Biochemist: The target is an Arthrobacter 6-phosphogluconolactonase of the cycloisomerase 2 family.

Its sequence: MTIPLYLGSYTEDGSGRGPGVQRVTVDPVEGELTVLATSDGVRNPSFLLRGPGGRLFAVEELDAGQVVELDPETLAVRARVSSGGSSPCHLGLAGGLLLVANYGSGTVSGLSLDEPWGAEPLWTVGQEGAGPVAGRQEGPHAHSTIALGDDRFLVADLGRDRVDEYLLGEGGPELVGGLGLPPGTGPRHLLLDRPAADGAVVLRVVGELDAALHRAVRAADGSWDLAGPPVALAPGHEHAYPSEITGHPGSGERALVVGVRGSDTLAVVARGGLGEGEGEERLLRTLPCGGAWPRHLAWARDDDGAPHLCVAAERGHRLSVFVPGPDGDLTPVGGVGTFSPTYVLPVG

The starting minibinder, 86 residues long: HDFPGVRFEFSEDLDKDKEILEAMYSTAEALAKLNKEVFGGGDKVIAKILNDLRILLAQALDQVDDAEDADERAGIRKRRRKRRIK

The predicted pose of the binder on its target:
Amino acid sequence: MTIPLYLGSYTEDGSGRGPGVQRVTVDPVEGELTVLATSDGVRNPSFLLRGPGGRLFAVEELDAGQVVELDPETLAVRARVSSGGSSPCHLGLAGGLLLVANYGSGTVSGLSLDEPWGAEPLWTVGQEGAGPVAGRQEGPHAHSTIALGDDRFLVADLGRDRVDEYLLGEGGPELVGGLGLPPGTGPRHLLLDRPAADGAVVLRVVGELDAALHRAVRAADGSWDLAGPPVALAPGHEHAYPSEITGHPGSGERALVVGVRGSDTLAVVARGGLGEGEGEERLLRTLPCGGAWPRHLAWARDDDGAPHLCVAAERGHRLSVFVPGPDGDLTPVGGVGTFSPTYVLPVG
Amino acid sequence: HDFPGVRFEFSEDLDKDKEILEAMYSTAEALAKLNKEVFGGGDKVIAKILNDLRILLAQALDQVDDAEDADERAGIRKRRRKRRIK
Repeated sequence: MTIPLYLGSYTEDGSGRGPGVQRVTVDPVEGELTVLATSDGVRNPSFLLRGPGGRLFAVEELDAGQVVELDPETLAVRARVSSGGSSPCHLGLAGGLLLVANYGSGTVSGLSLDEPWGAEPLWTVGQEGAGPVAGRQEGPHAHSTIALGDDRFLVADLGRDRVDEYLLGEGGPELVGGLGLPPGTGPRHLLLDRPAADGAVVLRVVGELDAALHRAVRAADGSWDLAGPPVALAPGHEHAYPSEITGHPGSGERALVVGVRGSDTLAVVARGGLGEGEGEERLLRTLPCGGAWPRHLAWARDDDGAPHLCVAAERGHRLSVFVPGPDGDLTPVGGVGTFSPTYVLPVG
Repeated sequence: HDFPGVRFEFSEDLDKDKEILEAMYSTAEALAKLNKEVFGGGDKVIAKILNDLRILLAQALDQVDDAEDADERAGIRKRRRKRRIK
């Protein structure tokens, strides 16, 4: 049983011990990692994205940030473009554009998907502001984006405790609204539910700095409100930094899984409902993630089509693998050693 | 077989332990490069052994950083530049 993946990493000539981007197959039971390709000259590719037509993109998380396109088979660099900022950490798709979030500069840039790439983004936007957490929120830190319909996107800004909403127009993005979060939240990654029949949208926000999962609703009129109290993801831990969130395969995806750095756990959360009288969102359990510093996690299918949760334990130099059970259960099935892994991207 | 959860015990001189571990890591890396130059890309068994050793040493080096952080919080060690979180 093998799982085909692309892996991102912090690199030796950057912020880690990793080789760059690799295309691999993993047998977690036997602890075997087979490398099929390794990138050359790609520094700190900490986040990967599969684009239209099977195209493969990665950030280069550097002071002078870059975005690269890689050949999906060989991982040869096809193109490299400025990210428009510093320390790019996230890629998304919205409005036919590739979006890059620049953590260091607190900006988001839009890149054309047309070939050939130019030297610069089409546009770069950002907002001023700060938050209360010393050393982390002295200024804006754009951390992730997510598309909202065909003409909008959201930006999680860790430094300003906001999720900003932008409308895409022919003149570029326009800030049109967003969600305010409690001071000190440090919003990181986002999960978006399907829109309700009345047009309401449910958004979940991972709080890196408060170690909590926040839920919000966008009403049909475009206004945002928090929905219920946040869910603590690492009770009993003083230094916990949630990272990535995903749904749990099984009965209707009623559970969510969040990787939590520091506590080095997976937090399993019961998804609350949207309607009147729906159940509360609550922590079901935590379990060890199988390594240190779970920066990223993703579901990938093995060669029989069975889903596996793959967890990149960056400081544990390990990819840990779990299979899903009923009611949000996760059963460890093994893993492999790999240097400074930061991102897991399924090939198929 | 991988190396899940190995916990290293360090001396009271974390700076010296870190220096030695970094030297061991660099030596293992050099051996891995030399193995690639032998027999048309290196011996597969030797490559696996050296890769597993490098993984173990990388885990040990991160655990030294964890121990330094703990001593700093307890006031035993002077404040140093923190590892980045994002």

What is the site like?

Structural biologist: It is largely loops and strands, rich in arginines and aromatics. Binder helices 1 and 2 lie against target R17, H317 and F339, while the binder's C-terminal tail reaches target Y103 and W293. All structures and effects on binding here are computed, not measured. Each step alters the template, meaning the best design so far.

Biochemist: Is E29K predicted to enhance binding?

Structural biologist: Yes, predicted binding improves, and this becomes the template. In helix 1, E29 sits near the like-charged target E12. Lysine rests against that glutamate and forms a salt bridge, probably turning repulsion into attraction.

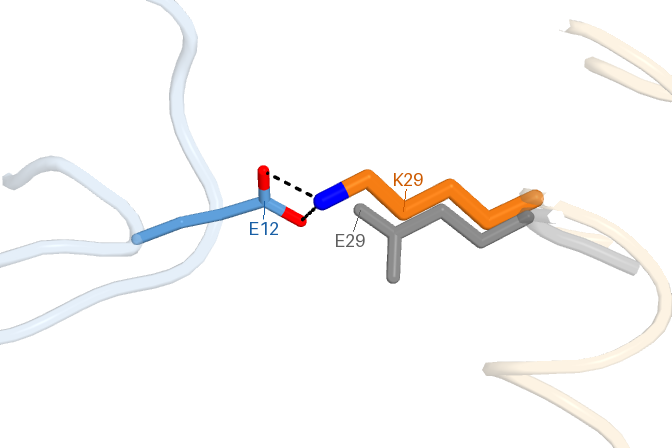
E29K beside target E12, with the old side chain gray, the new one orange and target residues blue. Dashes in these pictures mark polar contacts in a single prediction; the discussion ignores those that don't recur across predictions.

Biochemist: What's the verdict on Y25Q?

Structural biologist: Unfavourable, with far weaker predicted binding. The helix 1 tyrosine lies against target R17 and F339, whereas glutamine finds no lasting partner, suggesting the ring's broad surface matters. Target R17 also trades its salt bridge with binder E22 for one with D62. Y25 stays.

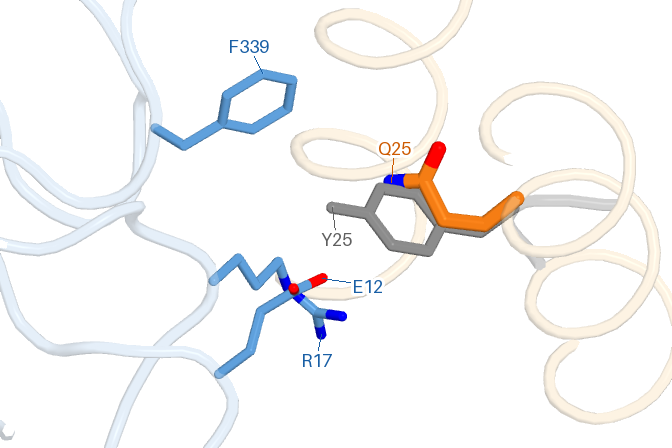
Y25Q with target E12, R17 and F339.

Biochemist: Would you expect L61V to loosen the binder's hold?

Structural biologist: Yes, the modelled hold loosens greatly, so we keep leucine. From helix 2, it touches target R17. Valine is shorter and less suited to helices, but this variant cannot be placed reliably, so the cause is uncertain.

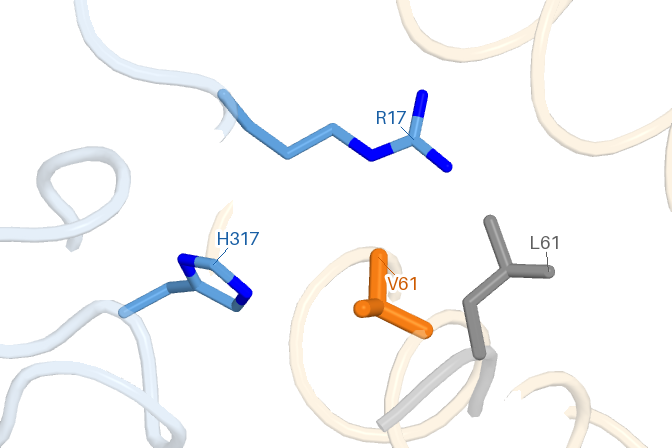
L61V with target R17 and H317.

Biochemist: Does R54Y enhance predicted binding?

Structural biologist: No, predicted binding drops sharply, and R54 stays. This helix 2 arginine leans on target F339. With tyrosine, no dependable arrangement of the complex emerges, so contacts cannot explain the loss.

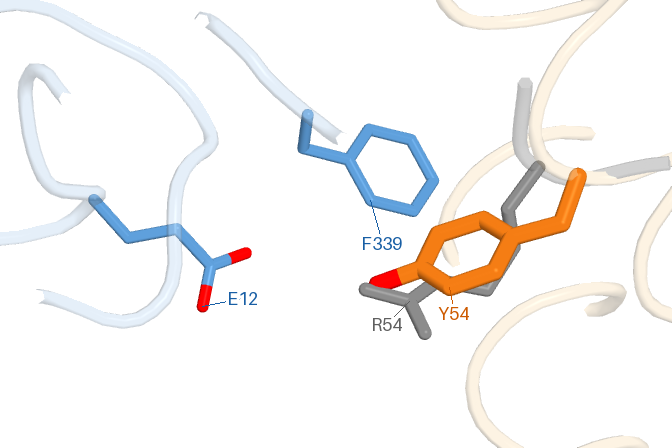
R54Y with target E12 and F339.

Biochemist: What's the verdict on K86I?

Structural biologist: Favourable: computed binding improves, and the swap joins the template. At the tail's tip, lysine forms a salt bridge with target E61 and a hydrogen bond with Y10, but sits near the positive R295. Isoleucine gives up those bonds, keeps touching target Y103 and adds C89. Its backbone still bonds to target R188, R261 and R295. An uncharged side chain plausibly sits more comfortably among these arginines.

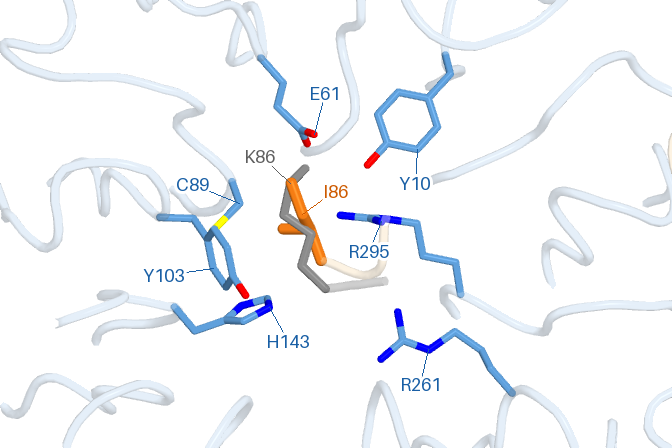
K86I with target E61, C89, Y103 and R295.

Biochemist: Would you expect I55V to loosen the hold?

Structural biologist: Yes, it loosens in the prediction, so the template stands. In helix 2, isoleucine spans target H317, G337, T338 and F339. Valine, a carbon smaller, reaches only G337 and F339, apparently leaving the patch underfilled.

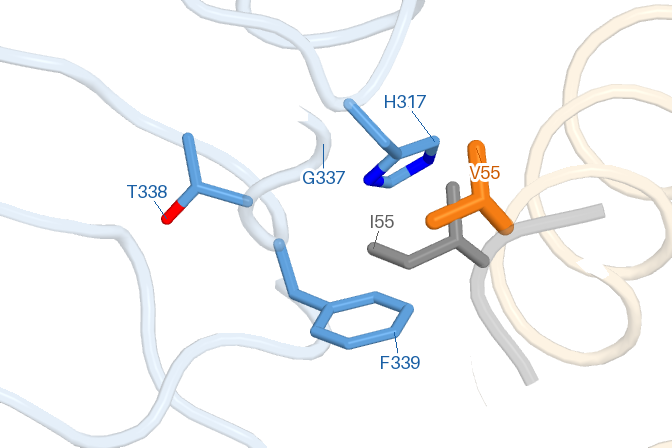
I55V with target H317, G337, T338 and F339.

Biochemist: Does R83D enhance modelled binding?

Structural biologist: No, modelled binding is much weaker, and R83 stays. This tail arginine lies against target R315 despite their like charges. Aspartate might seem a natural partner for R315, yet it only grazes target Y103, while binder I55 loses target T338. That suggests the binder shifts.

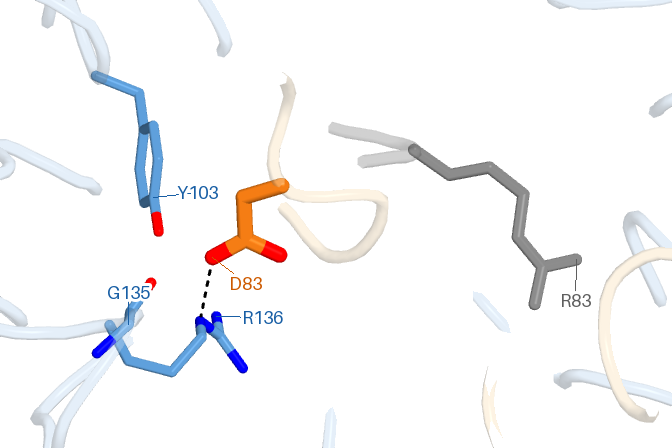
R83D with target Y103, G135 and R136, the old binder overlaid on the new pose.

Biochemist: How does P4W fare?

Structural biologist: Favourably: predicted binding improves, giving a new template. In the N-terminal loop, proline touches only target R318. Tryptophan keeps that contact and spreads over target G290, G291 and A292. Such small residues leave backbone accessible, which probably suits a flat ring.

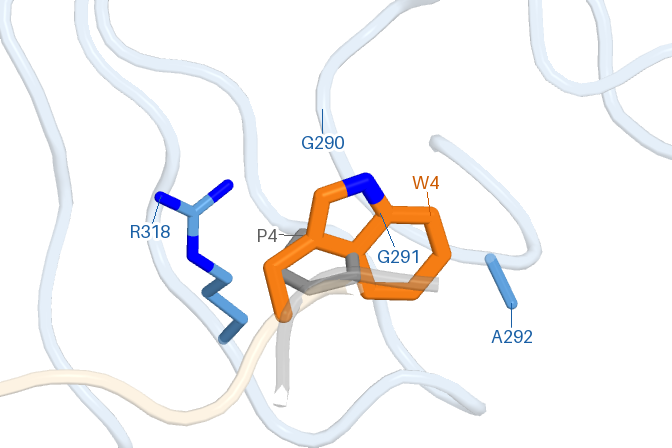
P4W with target G290, G291, A292 and R318.

Biochemist: Would you expect H1G/I55L/Q59I to loosen the hold?

Structural biologist: No, the computed hold tightens, and all three swaps carry forward. Residue 1 moves its backbone hydrogen bond from target E30 to G337. L55 covers target G337, T338 and F339, as isoleucine does. In helix 2, I59 gives up glutamine's hydrogen bond to the target G316 backbone but stays against H317.

Elsewhere, target E12 gains a salt bridge with binder R54 and close contact with K29, while binder Y25 loses target F339. No single swap can take the credit.

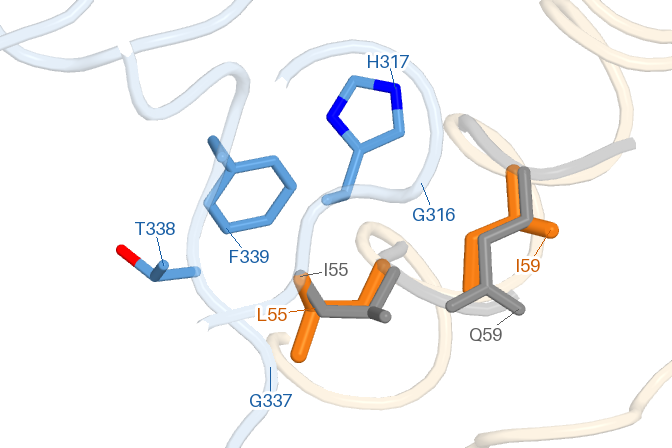
I55L/Q59I with target G316, H317, G337, T338 and F339.

Biochemist: Is R83M expected to enhance binding?

Structural biologist: No, it reduces predicted binding, so arginine remains. Methionine still touches target R315 and removes the like charge, but backbone hydrogen bonds disappear between binder A58 and target H317, and between binder R84 and target R315. Arginine may help position the neighbouring backbone.

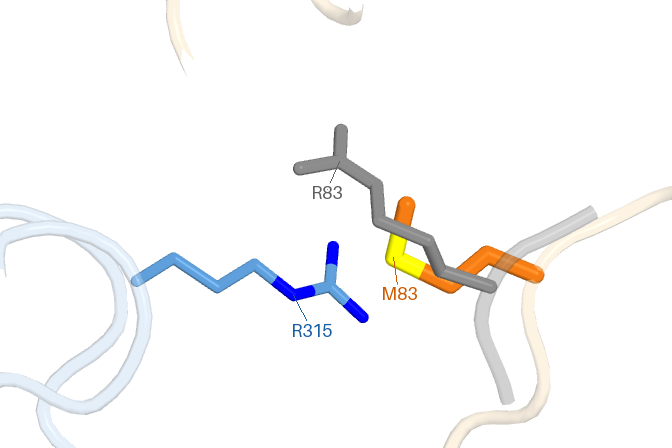
R83M with target R315.

Biochemist: What's the verdict on K29Q/R54K/I85L?

Structural biologist: Neutral. Predicted binding is about the same, and the template stands. Both salt bridges to target E12 go, though Q29 hydrogen-bonds to it and K54 still meets target F339. In the tail, L85 stays against target R136, Y241 and W293 but loses the backbone bond to R136. Binder R84 gains contact with target Y10 and E61, so gains may offset losses in this step.

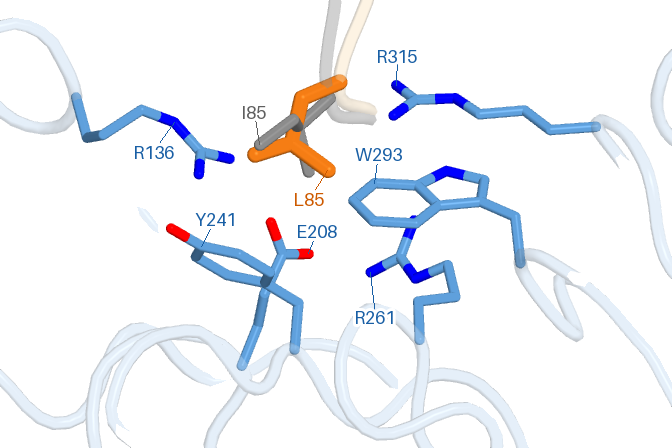
I85L with target R136, Y241 and W293.

Biochemist: Would you expect G1F/R54W/I86M to loosen the hold?

Structural biologist: Yes, the modelled hold loosens, and none is kept. F1 has no stable partner, forfeiting the backbone bond to target G337. W54 retains target F339 but loses the salt bridge to E12. M86 preserves isoleucine's contacts and adds target E61. Binder D2 also slips off target G335 and V336, and binder L55 off T338. The losses point towards positions 1 and 54, though this step cannot separate the swaps.

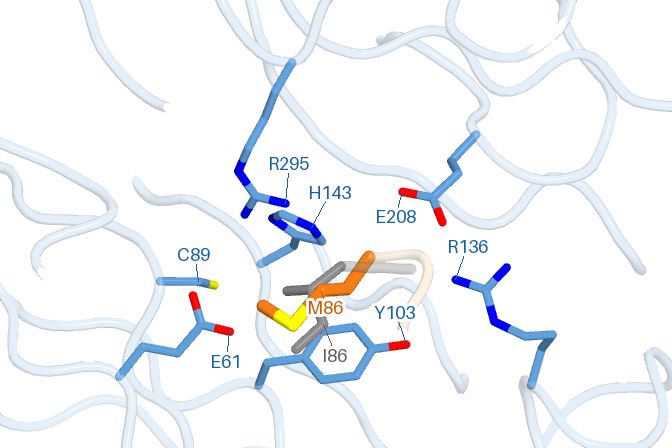
I86M with target E61, C89, Y103 and R295.

Biochemist: Does R83Y enhance computed binding?

Structural biologist: No, computed binding falls, and the template keeps R83. Tyrosine rests on target R315, but binder R84 loses its backbone bond to that residue and its salt bridge to target E61. Binder R73 also leaves target H239. As with methionine, merely touching R315 seems insufficient.

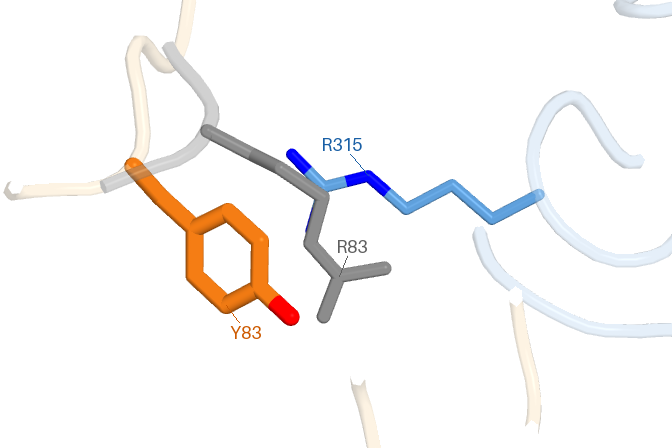
R83Y with target R315.

Biochemist: And the verdict on I86L?

Structural biologist: Neutral, with predicted binding essentially unchanged, so I86 stays. Leucine trades target C89 for E61, keeping Y103 and the backbone bonds to the target arginines. Either hydrophobic shape seems to fit.

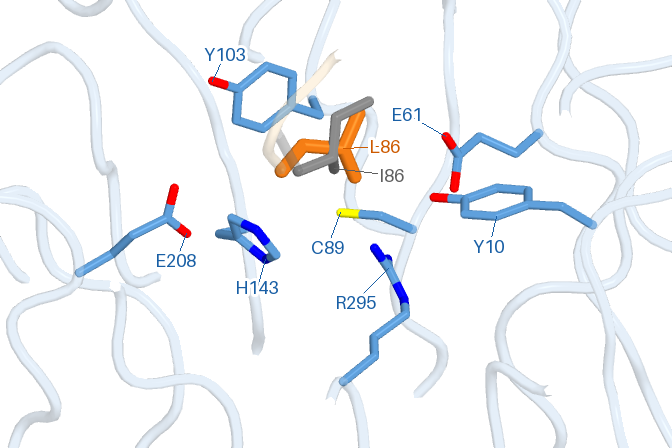
I86L with target E61, C89, Y103 and R295.

Biochemist: Would you expect E22L to loosen the hold?

Structural biologist: No, the modelled hold is much the same, and the template stands. In helix 1, E22 forms a salt bridge with target R17, which leucine only brushes. Binder R84 also loses its bridge to target E61. Neither pairing appears decisive.

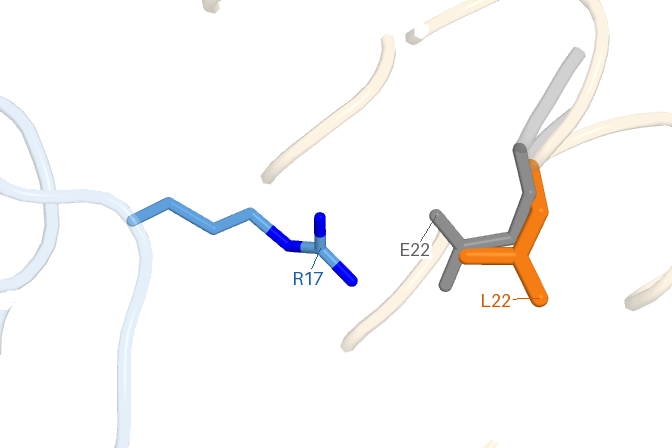
E22L with target R17.

Biochemist: Does W4E enhance predicted binding?

Structural biologist: No, predicted binding is roughly unaltered, so W4 stays. Glutamate gives up target G290 and G291 but remains against R318 and adds a salt bridge to it, while binder R84 loses its bridge to target E61. Charge pairing may compensate for the lost ring surface.

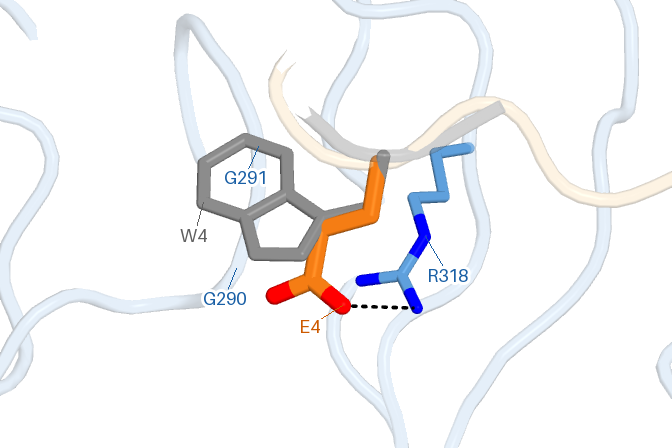
W4E with target G290, G291 and R318.

Biochemist: Which design ranks best overall?

Structural biologist: The one carrying H1G/P4W/E29K/I55L/Q59I/K86I. Its interface is confidently modelled, and its predicted binding is far better than the start's.

Its sequence: GDFWGVRFEFSEDLDKDKEILEAMYSTAKALAKLNKEVFGGGDKVIAKILNDLRLLLAIALDQVDDAEDADERAGIRKRRRKRRII

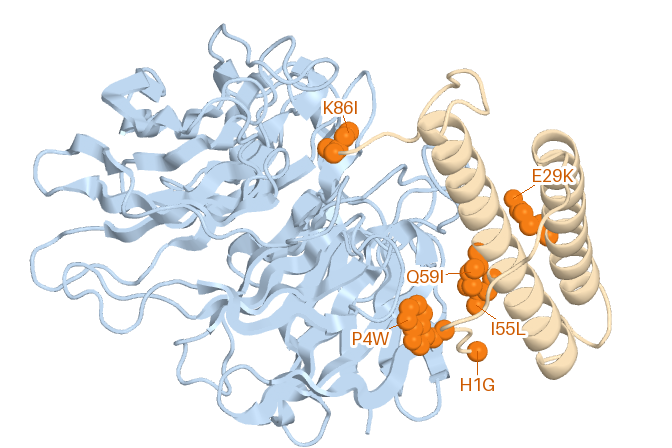
The whole final complex, with the target pale blue, the binder pale orange and side chains that differ from the start as orange spheres.

Biochemist: So what does this target want from a binder?

Structural biologist: On the helices, the predictions favour lysine at 29 facing target E12, tyrosine at 25 and leucine at 61 against target R17, and arginine at 54 beside target E12 and F339. Position 55 suits leucine or isoleucine, although the gain with L55 is seen only alongside G1 and I59.

At the binder's ends, they favour tryptophan or glutamate at 4 beside target R318, arginine at 83 despite nearby target R315, and isoleucine or leucine at 86, its backbone bonded to the target arginines. Binder I85 supplies hydrophobic contact with target Y241 and W293.

They argue against valine at 55 or 61, glutamine at 25, tyrosine at 54, and aspartate, methionine or tyrosine at 83. Removing a like charge appears worthwhile only where the surrounding backbone bonds and packing survive.